Q: How can a small helical binder cover a site where greasy methionine and isoleucine side chains lie beside charged lysine and arginine? The target is a bacterial HIT domain-containing protein.

Target: MTMFELVPGLAAKDFVVDMKLCRVLFEDNRHYPWIFLVPRREKVKNMTFLTMEERLQLMREIALCEEVMSELFKPAQTNVAMIGNKTPQLHVHVIARFEGDPDWPGTVWDGHSEPYEAEKKKAVINDIKRSIMIKMADGRFCQH

Starting 87-residue minibinder: GLSEAKRLRVARLALDSFRRHGQVEDLIIAADFLPEKHMTPELRRLREQARAWWLAGEPPTPEQKAEQRRQREEELAAVEEAMRAAQ

Structure prediction before any mutation:
């Protein structure tokens, strides 16, 4: 029986929480809070592999996560992107960006990377997990 | 300000996540969101024990695994009772 699996590059990321459609993962880069939303569907390379209903649900979950990132981190801007050149399993980046971060105003794809200290990483992941769960319990996101 | 109904929904989401993934953080979240009228001294003690395990980062002993199962079962029962009462 074929099951949803993460490709190795995504499987190595820290787990945050499962939403209705997506698994949420965390990138260990302390310069800007950075999560991935990965639809739990087999053999999905990009949005063209999803049904329209799945695409709509994906957008609802992206919006929820942008709200969480904005509220928790108060960034100057969020970045949302789908780039599958190296990692062809569909994953949506949601990144909190600051005018003082080391790659502002450019993109982060070849930017600076430095891990969190272990205690701080655990705390940040837990804050995001909690906030997503609270949002999912909201009536507008809790619908079937 | 979260309503009791919303707190129960958060607690249920956290327990469902715990059943699927086994992360102690989910159990702590579930206990934190259970409304105060359903918190017993025993549940508070179990919550503090779960927090200690999370902070220590060590693999649980067989005795700790048994305690985690009791803790999970007690919190699940309390959440289910609270959800029934809120209907």

A: The binder's helix 1 lies against target Met133, Ile134 and Ala137, while its helix 2 forms salt bridges with target Lys129 and Arg130. All structures and outcomes here are computed rather than measured. Residues belong to the binder unless marked as the target's.

Q: Changing valine 10 to tryptophan, isoleucine 29 to tyrosine and phenylalanine 33 to serine would impair recognition. True?

A: True, predicted recognition is far worse. The original residues cover the target helix from Lys129 to Ile134. Crowding and lost hydrophobic cover are plausible causes, but the variant cannot be placed reliably.

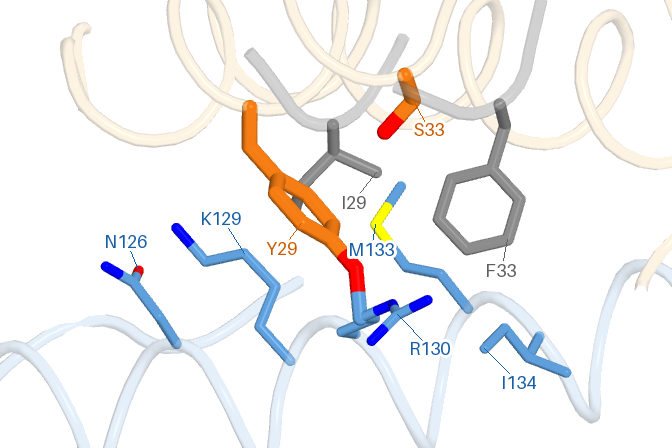
Isoleucine 29 to tyrosine and phenylalanine 33 to serine, old side chains gray and new orange, with target Arg130, Met133 and Ile134 in blue. Throughout, dashed lines are the polar contacts of just the one model drawn; the description keeps to bonds found in a majority of the models.

Q: Would arginine 9 to methionine, valine 10 to tyrosine and leucine 55 to lysine be a step backward?

A: Yes, predicted binding worsens greatly, leaving no dependable pose. Methionine cannot reproduce Arg9's hydrogen bond to the target Ala137 backbone, and tyrosine may not fit where Val10 meets target Met133 and Ile134.

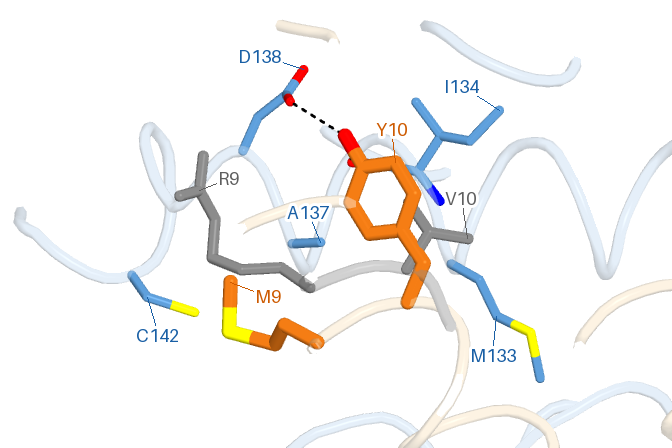
Valine 10 to tyrosine and arginine 9 to methionine, near target Met133, Ile134 and Ala137.

Q: True or false: arginine 12 to leucine with glutamate 74 to isoleucine changes binding very little.

A: True, as modelled. Neither position, in helices 1 and 4, steadily touches the target before or after.

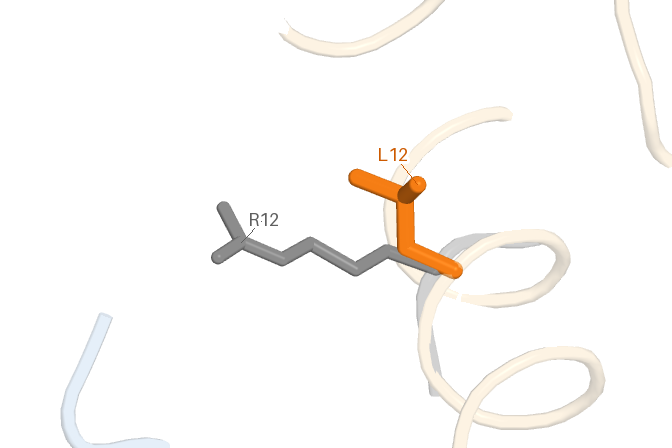
Arginine 12 to leucine, with no target residue nearby.

Q: I need something at least as good as the incumbent, the best design so far. Does arginine 9 to lysine with leucine 55 to methionine qualify?

A: Yes, it is a predicted match, though ties are not carried forward. Lys9 still rests on target Ala137 without the hydrogen bond, suggesting that bond is dispensable here. Leu55 only grazes the target, and Met55 makes no lasting contact.

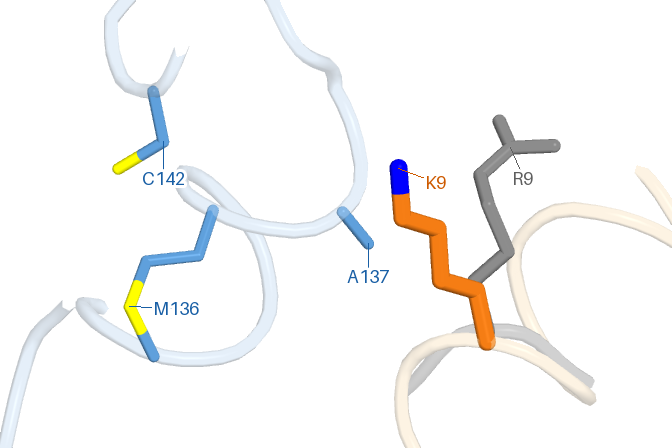
Arginine 9 to lysine, near target Met136 and Ala137.

Q: How does alanine 14 to serine with alanine 85 to arginine fare?

A: About equally, by prediction. Serine is also small and keeps alanine's contact with target Met133, although Val10 loses its own. Position 85 stays off the interface.

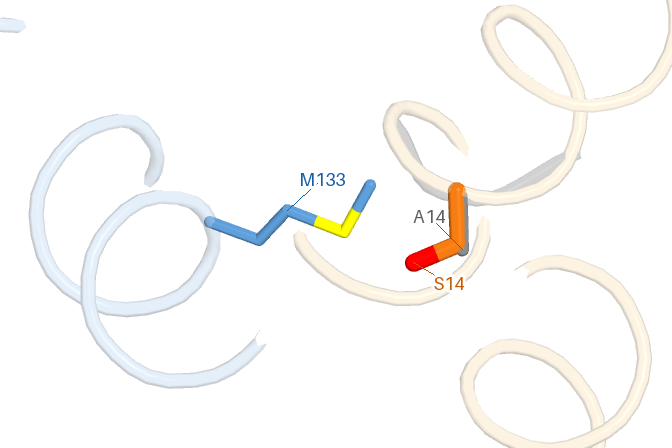
Alanine 14 to serine, beside target Met133.

Q: Alanine 14 to leucine with aspartate 26 to glutamate would impair recognition. True?

A: True, modelled recognition suffers badly, and no trustworthy complex emerges. Leucine may be too large against target Met133, or the longer acid may misplace the salt bridge to target Lys129.

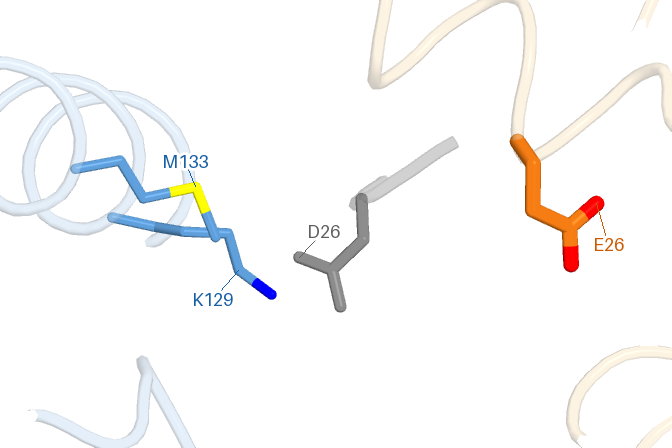
Aspartate 26 to glutamate, near target Lys129 and Met133.

Q: Would lysine 6 to leucine, aspartate 32 to glutamate and phenylalanine 33 to tyrosine set the binder back?

A: No, predicted binding stands still. Glu32 keeps the salt bridge to target Arg130, and Tyr33 still covers target Arg130 and Ile134. Position 6 leaves that isoleucine, but Leu2 picks it up.

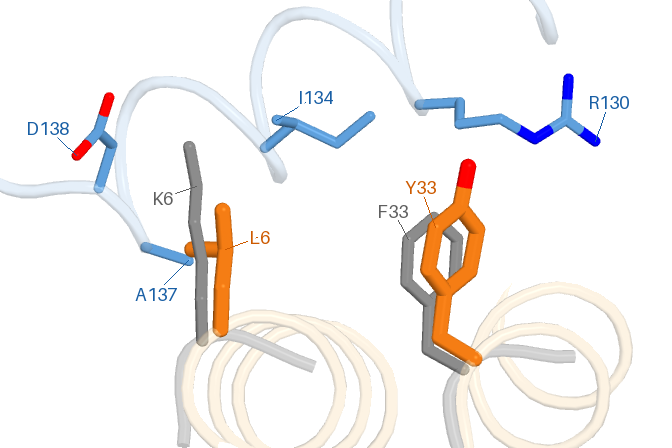
Lysine 6 to leucine and phenylalanine 33 to tyrosine, near target Arg130, Ile134 and Ala137.

Q: True or false: leucine 13 to threonine with tryptophan 54 to tyrosine makes little difference.

A: True, in the prediction. Position 13 trades target Met136 and Ala137 for Met133. In helix 3, tyrosine preserves tryptophan's packing and backbone hydrogen bond with target Lys122.

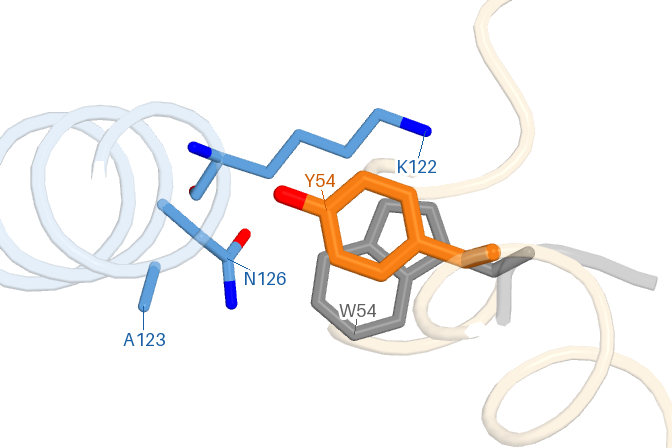
Tryptophan 54 to tyrosine, near target Lys122 and Asn126.

Q: Does alanine 14 to methionine with glutamate 25 to tryptophan at least equal the incumbent?

A: No, it is predicted to fall far short, with no credible placement. Glu25 only brushes target Asn126 and Lys129, while Ala14 sits against target Met133. Added bulk at either position could be responsible.

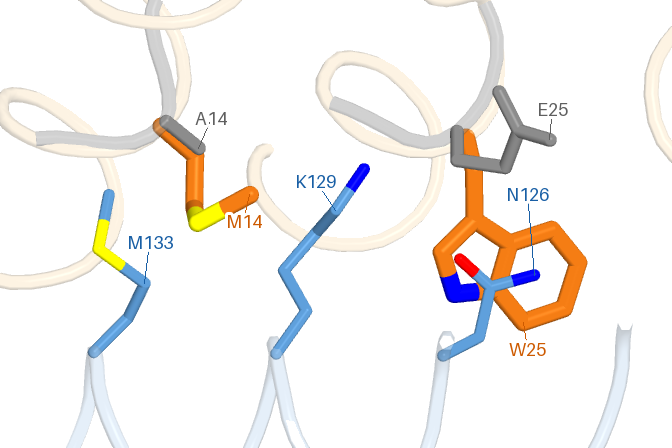
Glutamate 25 to tryptophan and alanine 14 to methionine, near target Asn126, Lys129 and Met133.

Q: How does isoleucine 29 to asparagine with alanine 85 to arginine compare?

A: It fares better in the model and replaces the starting design as incumbent. Where isoleucine only packs, Asn29 hydrogen-bonds to target Asn126 and Arg130, and Leu2 and Leu13 gain hydrophobic contacts. Arg85 stays off the target, so a polar match in helix 2 is the likelier explanation, though it is not isolated.

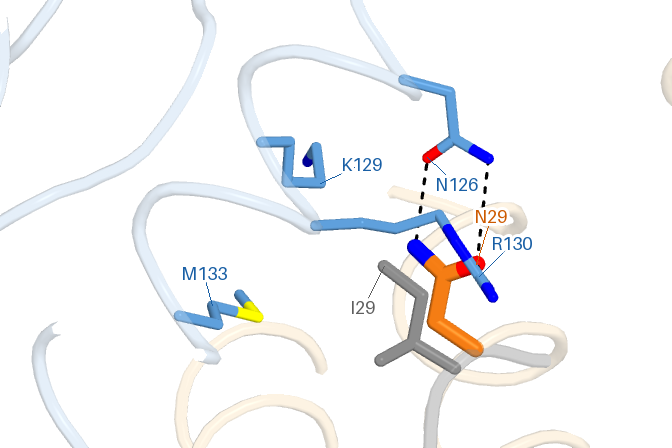
Isoleucine 29 to asparagine, near target Asn126 and Arg130.

Q: Glutamate 25 to aspartate with asparagine 29 to glutamate would impair recognition. True?

A: True, computed recognition drops sharply despite new salt bridges to target Lys129 and Arg130. Gln23 loses its hydrogen bond to that lysine and Leu13 leaves target Met133, so the charge pairs may come at their neighbours' expense.

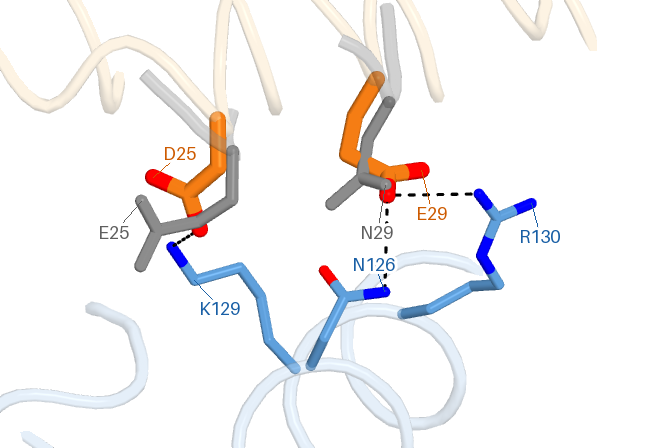
Asparagine 29 to glutamate and glutamate 25 to aspartate, near target Lys129 and Arg130.

Q: Would arginine 9 to valine with aspartate 26 to glycine be a step backward?

A: Yes, a large predicted one, with the pose uncertain. Valine cannot make arginine's hydrogen bond to target Ala137. Glycine removes an acid paired with target Lys129 and may loosen helix 2.

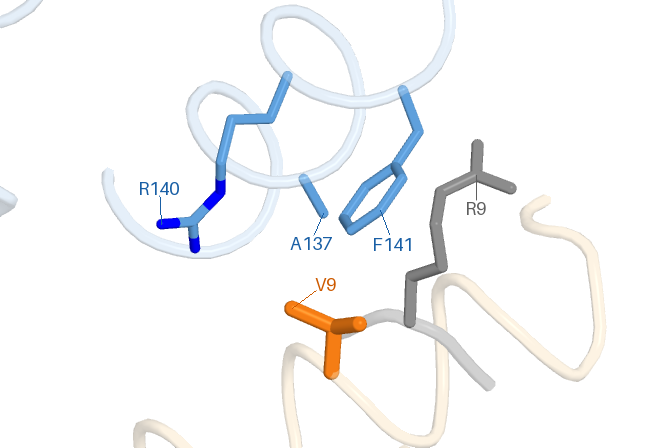
Arginine 9 to valine, near target Ala137, Arg140 and Phe141.

Q: True or false: arginine 12 to leucine, glutamine 23 to aspartate and glutamate 73 to arginine change little.

A: False, predicted binding deteriorates. Loop residue 23 gains a salt bridge to target Lys129 but leaves target Phe15, perhaps because aspartate is shorter. Asn29 and Asp32 lose their bonds to target Arg130. Positions 12 and 73 remain off the interface.

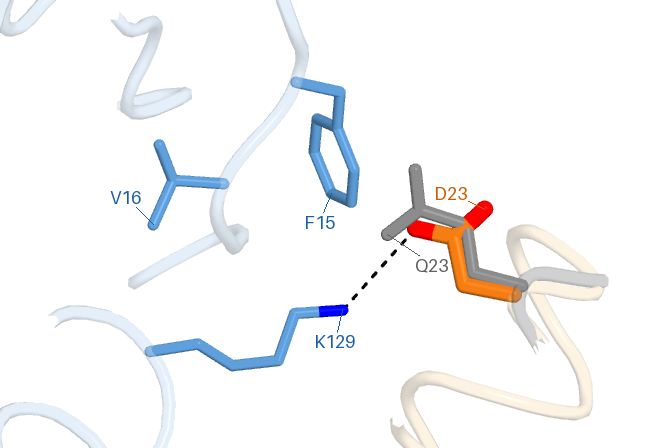
Glutamine 23 to aspartate, near target Phe15 and Lys129.

Q: Does arginine 12 to leucine with glutamine 71 to phenylalanine clear the incumbent's bar?

A: Yes, it is predicted to surpass it, and both substitutions carry forward. Neither position steadily contacts the target. Glu25 gains a salt bridge to target Lys129 while Asn29 and Asp32 lose bonds to target Arg130, so the contacts do not clearly explain the gain.

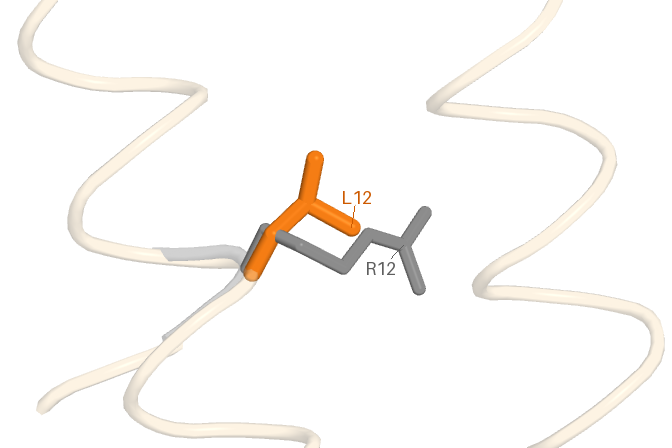
Arginine 12 to leucine, with no target residue in range.

Q: How do arginine 72 to tyrosine, glutamate 75 to leucine and methionine 83 to tyrosine fare together?

A: Better, as modelled, making this design the incumbent. All lie in helix 4, off the interface. Val10 gains contact with target Met133 and Leu55 a backbone hydrogen bond with target Lys122, so the effect may be indirect.

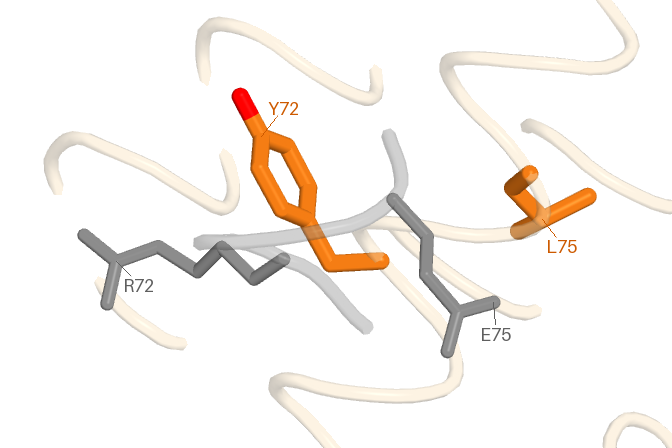
Arginine 72 to tyrosine and glutamate 75 to leucine, with no target residue nearby.

Q: Lysine 6 to arginine, arginine 9 to tyrosine and phenylalanine 33 to serine would impair recognition. True?

A: True, predicted recognition weakens. Arg6 keeps the incumbent's salt bridge to target Asp138, but Tyr9 swaps a hydrogen bond for packing, and Ser33 gives up target Arg130 and Ile134. Losing that aromatic cover may contribute.

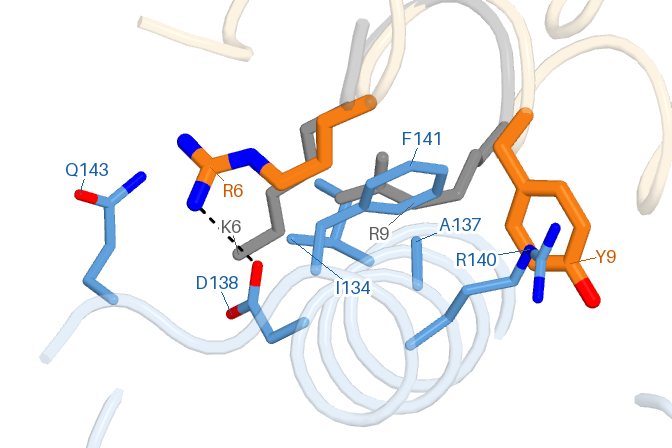
Lysine 6 to arginine and arginine 9 to tyrosine, near target Ala137, Asp138 and Phe141.

Q: Would serine 17 to alanine with glutamate 25 to histidine lose ground?

A: Yes, modelled binding is far worse. His25 touches target Lys129 without a salt bridge, and position 17 stops grazing target Phe15. Leu13 and Ala14 also leave target Met133, suggesting that both charge pairing and packing suffer.

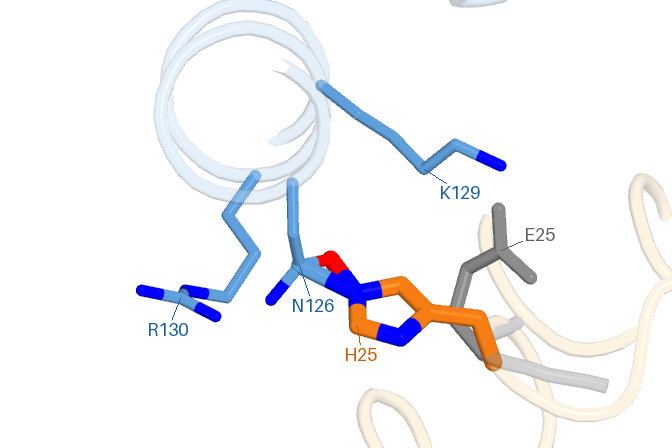
Glutamate 25 to histidine, near target Asn126 and Lys129.

Q: True or false: lysine 6 to phenylalanine with histidine 21 to leucine hardly alters binding.

A: False, predicted binding deteriorates greatly. Both new side chains still pack, but the salt bridge to target Asp138 and hydrogen bond to target Asp18 disappear. Greasy groups probably suit these acids poorly, although leucine at 6 is tolerated in an earlier design.

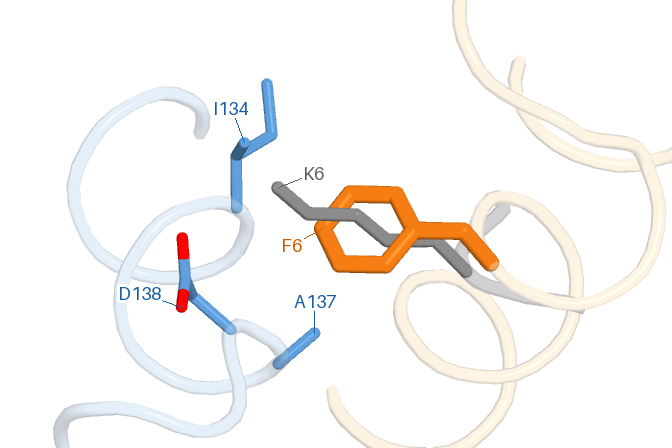
Lysine 6 to phenylalanine, near target Ile134, Ala137 and Asp138.

Q: Which design is best overall?

A: The incumbent, predicted to bind far better than the start, with a confidently modelled interface. It carries Leu12, Asn29, Phe71, Tyr72, Leu75, Tyr83 and Arg85.

Final sequence: GLSEAKRLRVALLALDSFRRHGQVEDLINAADFLPEKHMTPELRRLREQARAWWLAGEPPTPEQKAEQRRFYEELLAAVEEAYRRAQ

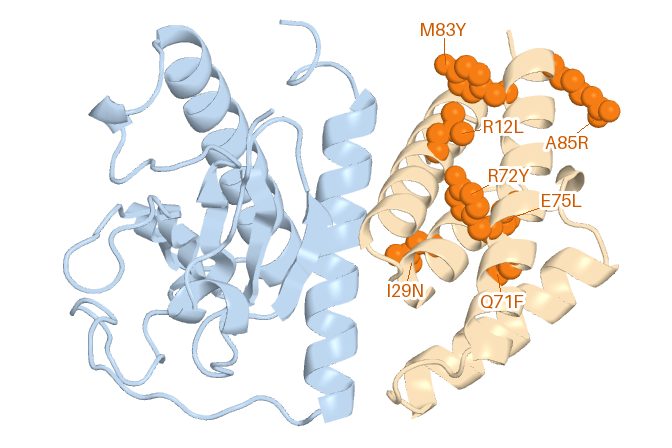
The final complex, target pale blue and binder pale orange, with side chains that differ from the start as orange spheres.

Q: What does this target want from a binder?

A: The predictions favor compact side chains at 10 and 14 against target Met133, an aromatic ring at 33 over target Arg130 and Ile134, and another at 54 by target Lys122. Around these they favor polar partners: His21 for target Asp18, Asn29 for target Asn126, and Gln23, Glu25 and Asp26 for target Lys129. Hydrophobic or aromatic substitutions in helix 4 may help indirectly.

They disfavor bulk at 10 or 14, serine at 33, acids at 23 or 29, and removing the acids at 25 or 26. Because the substitutions come in groups, each preference is an inference.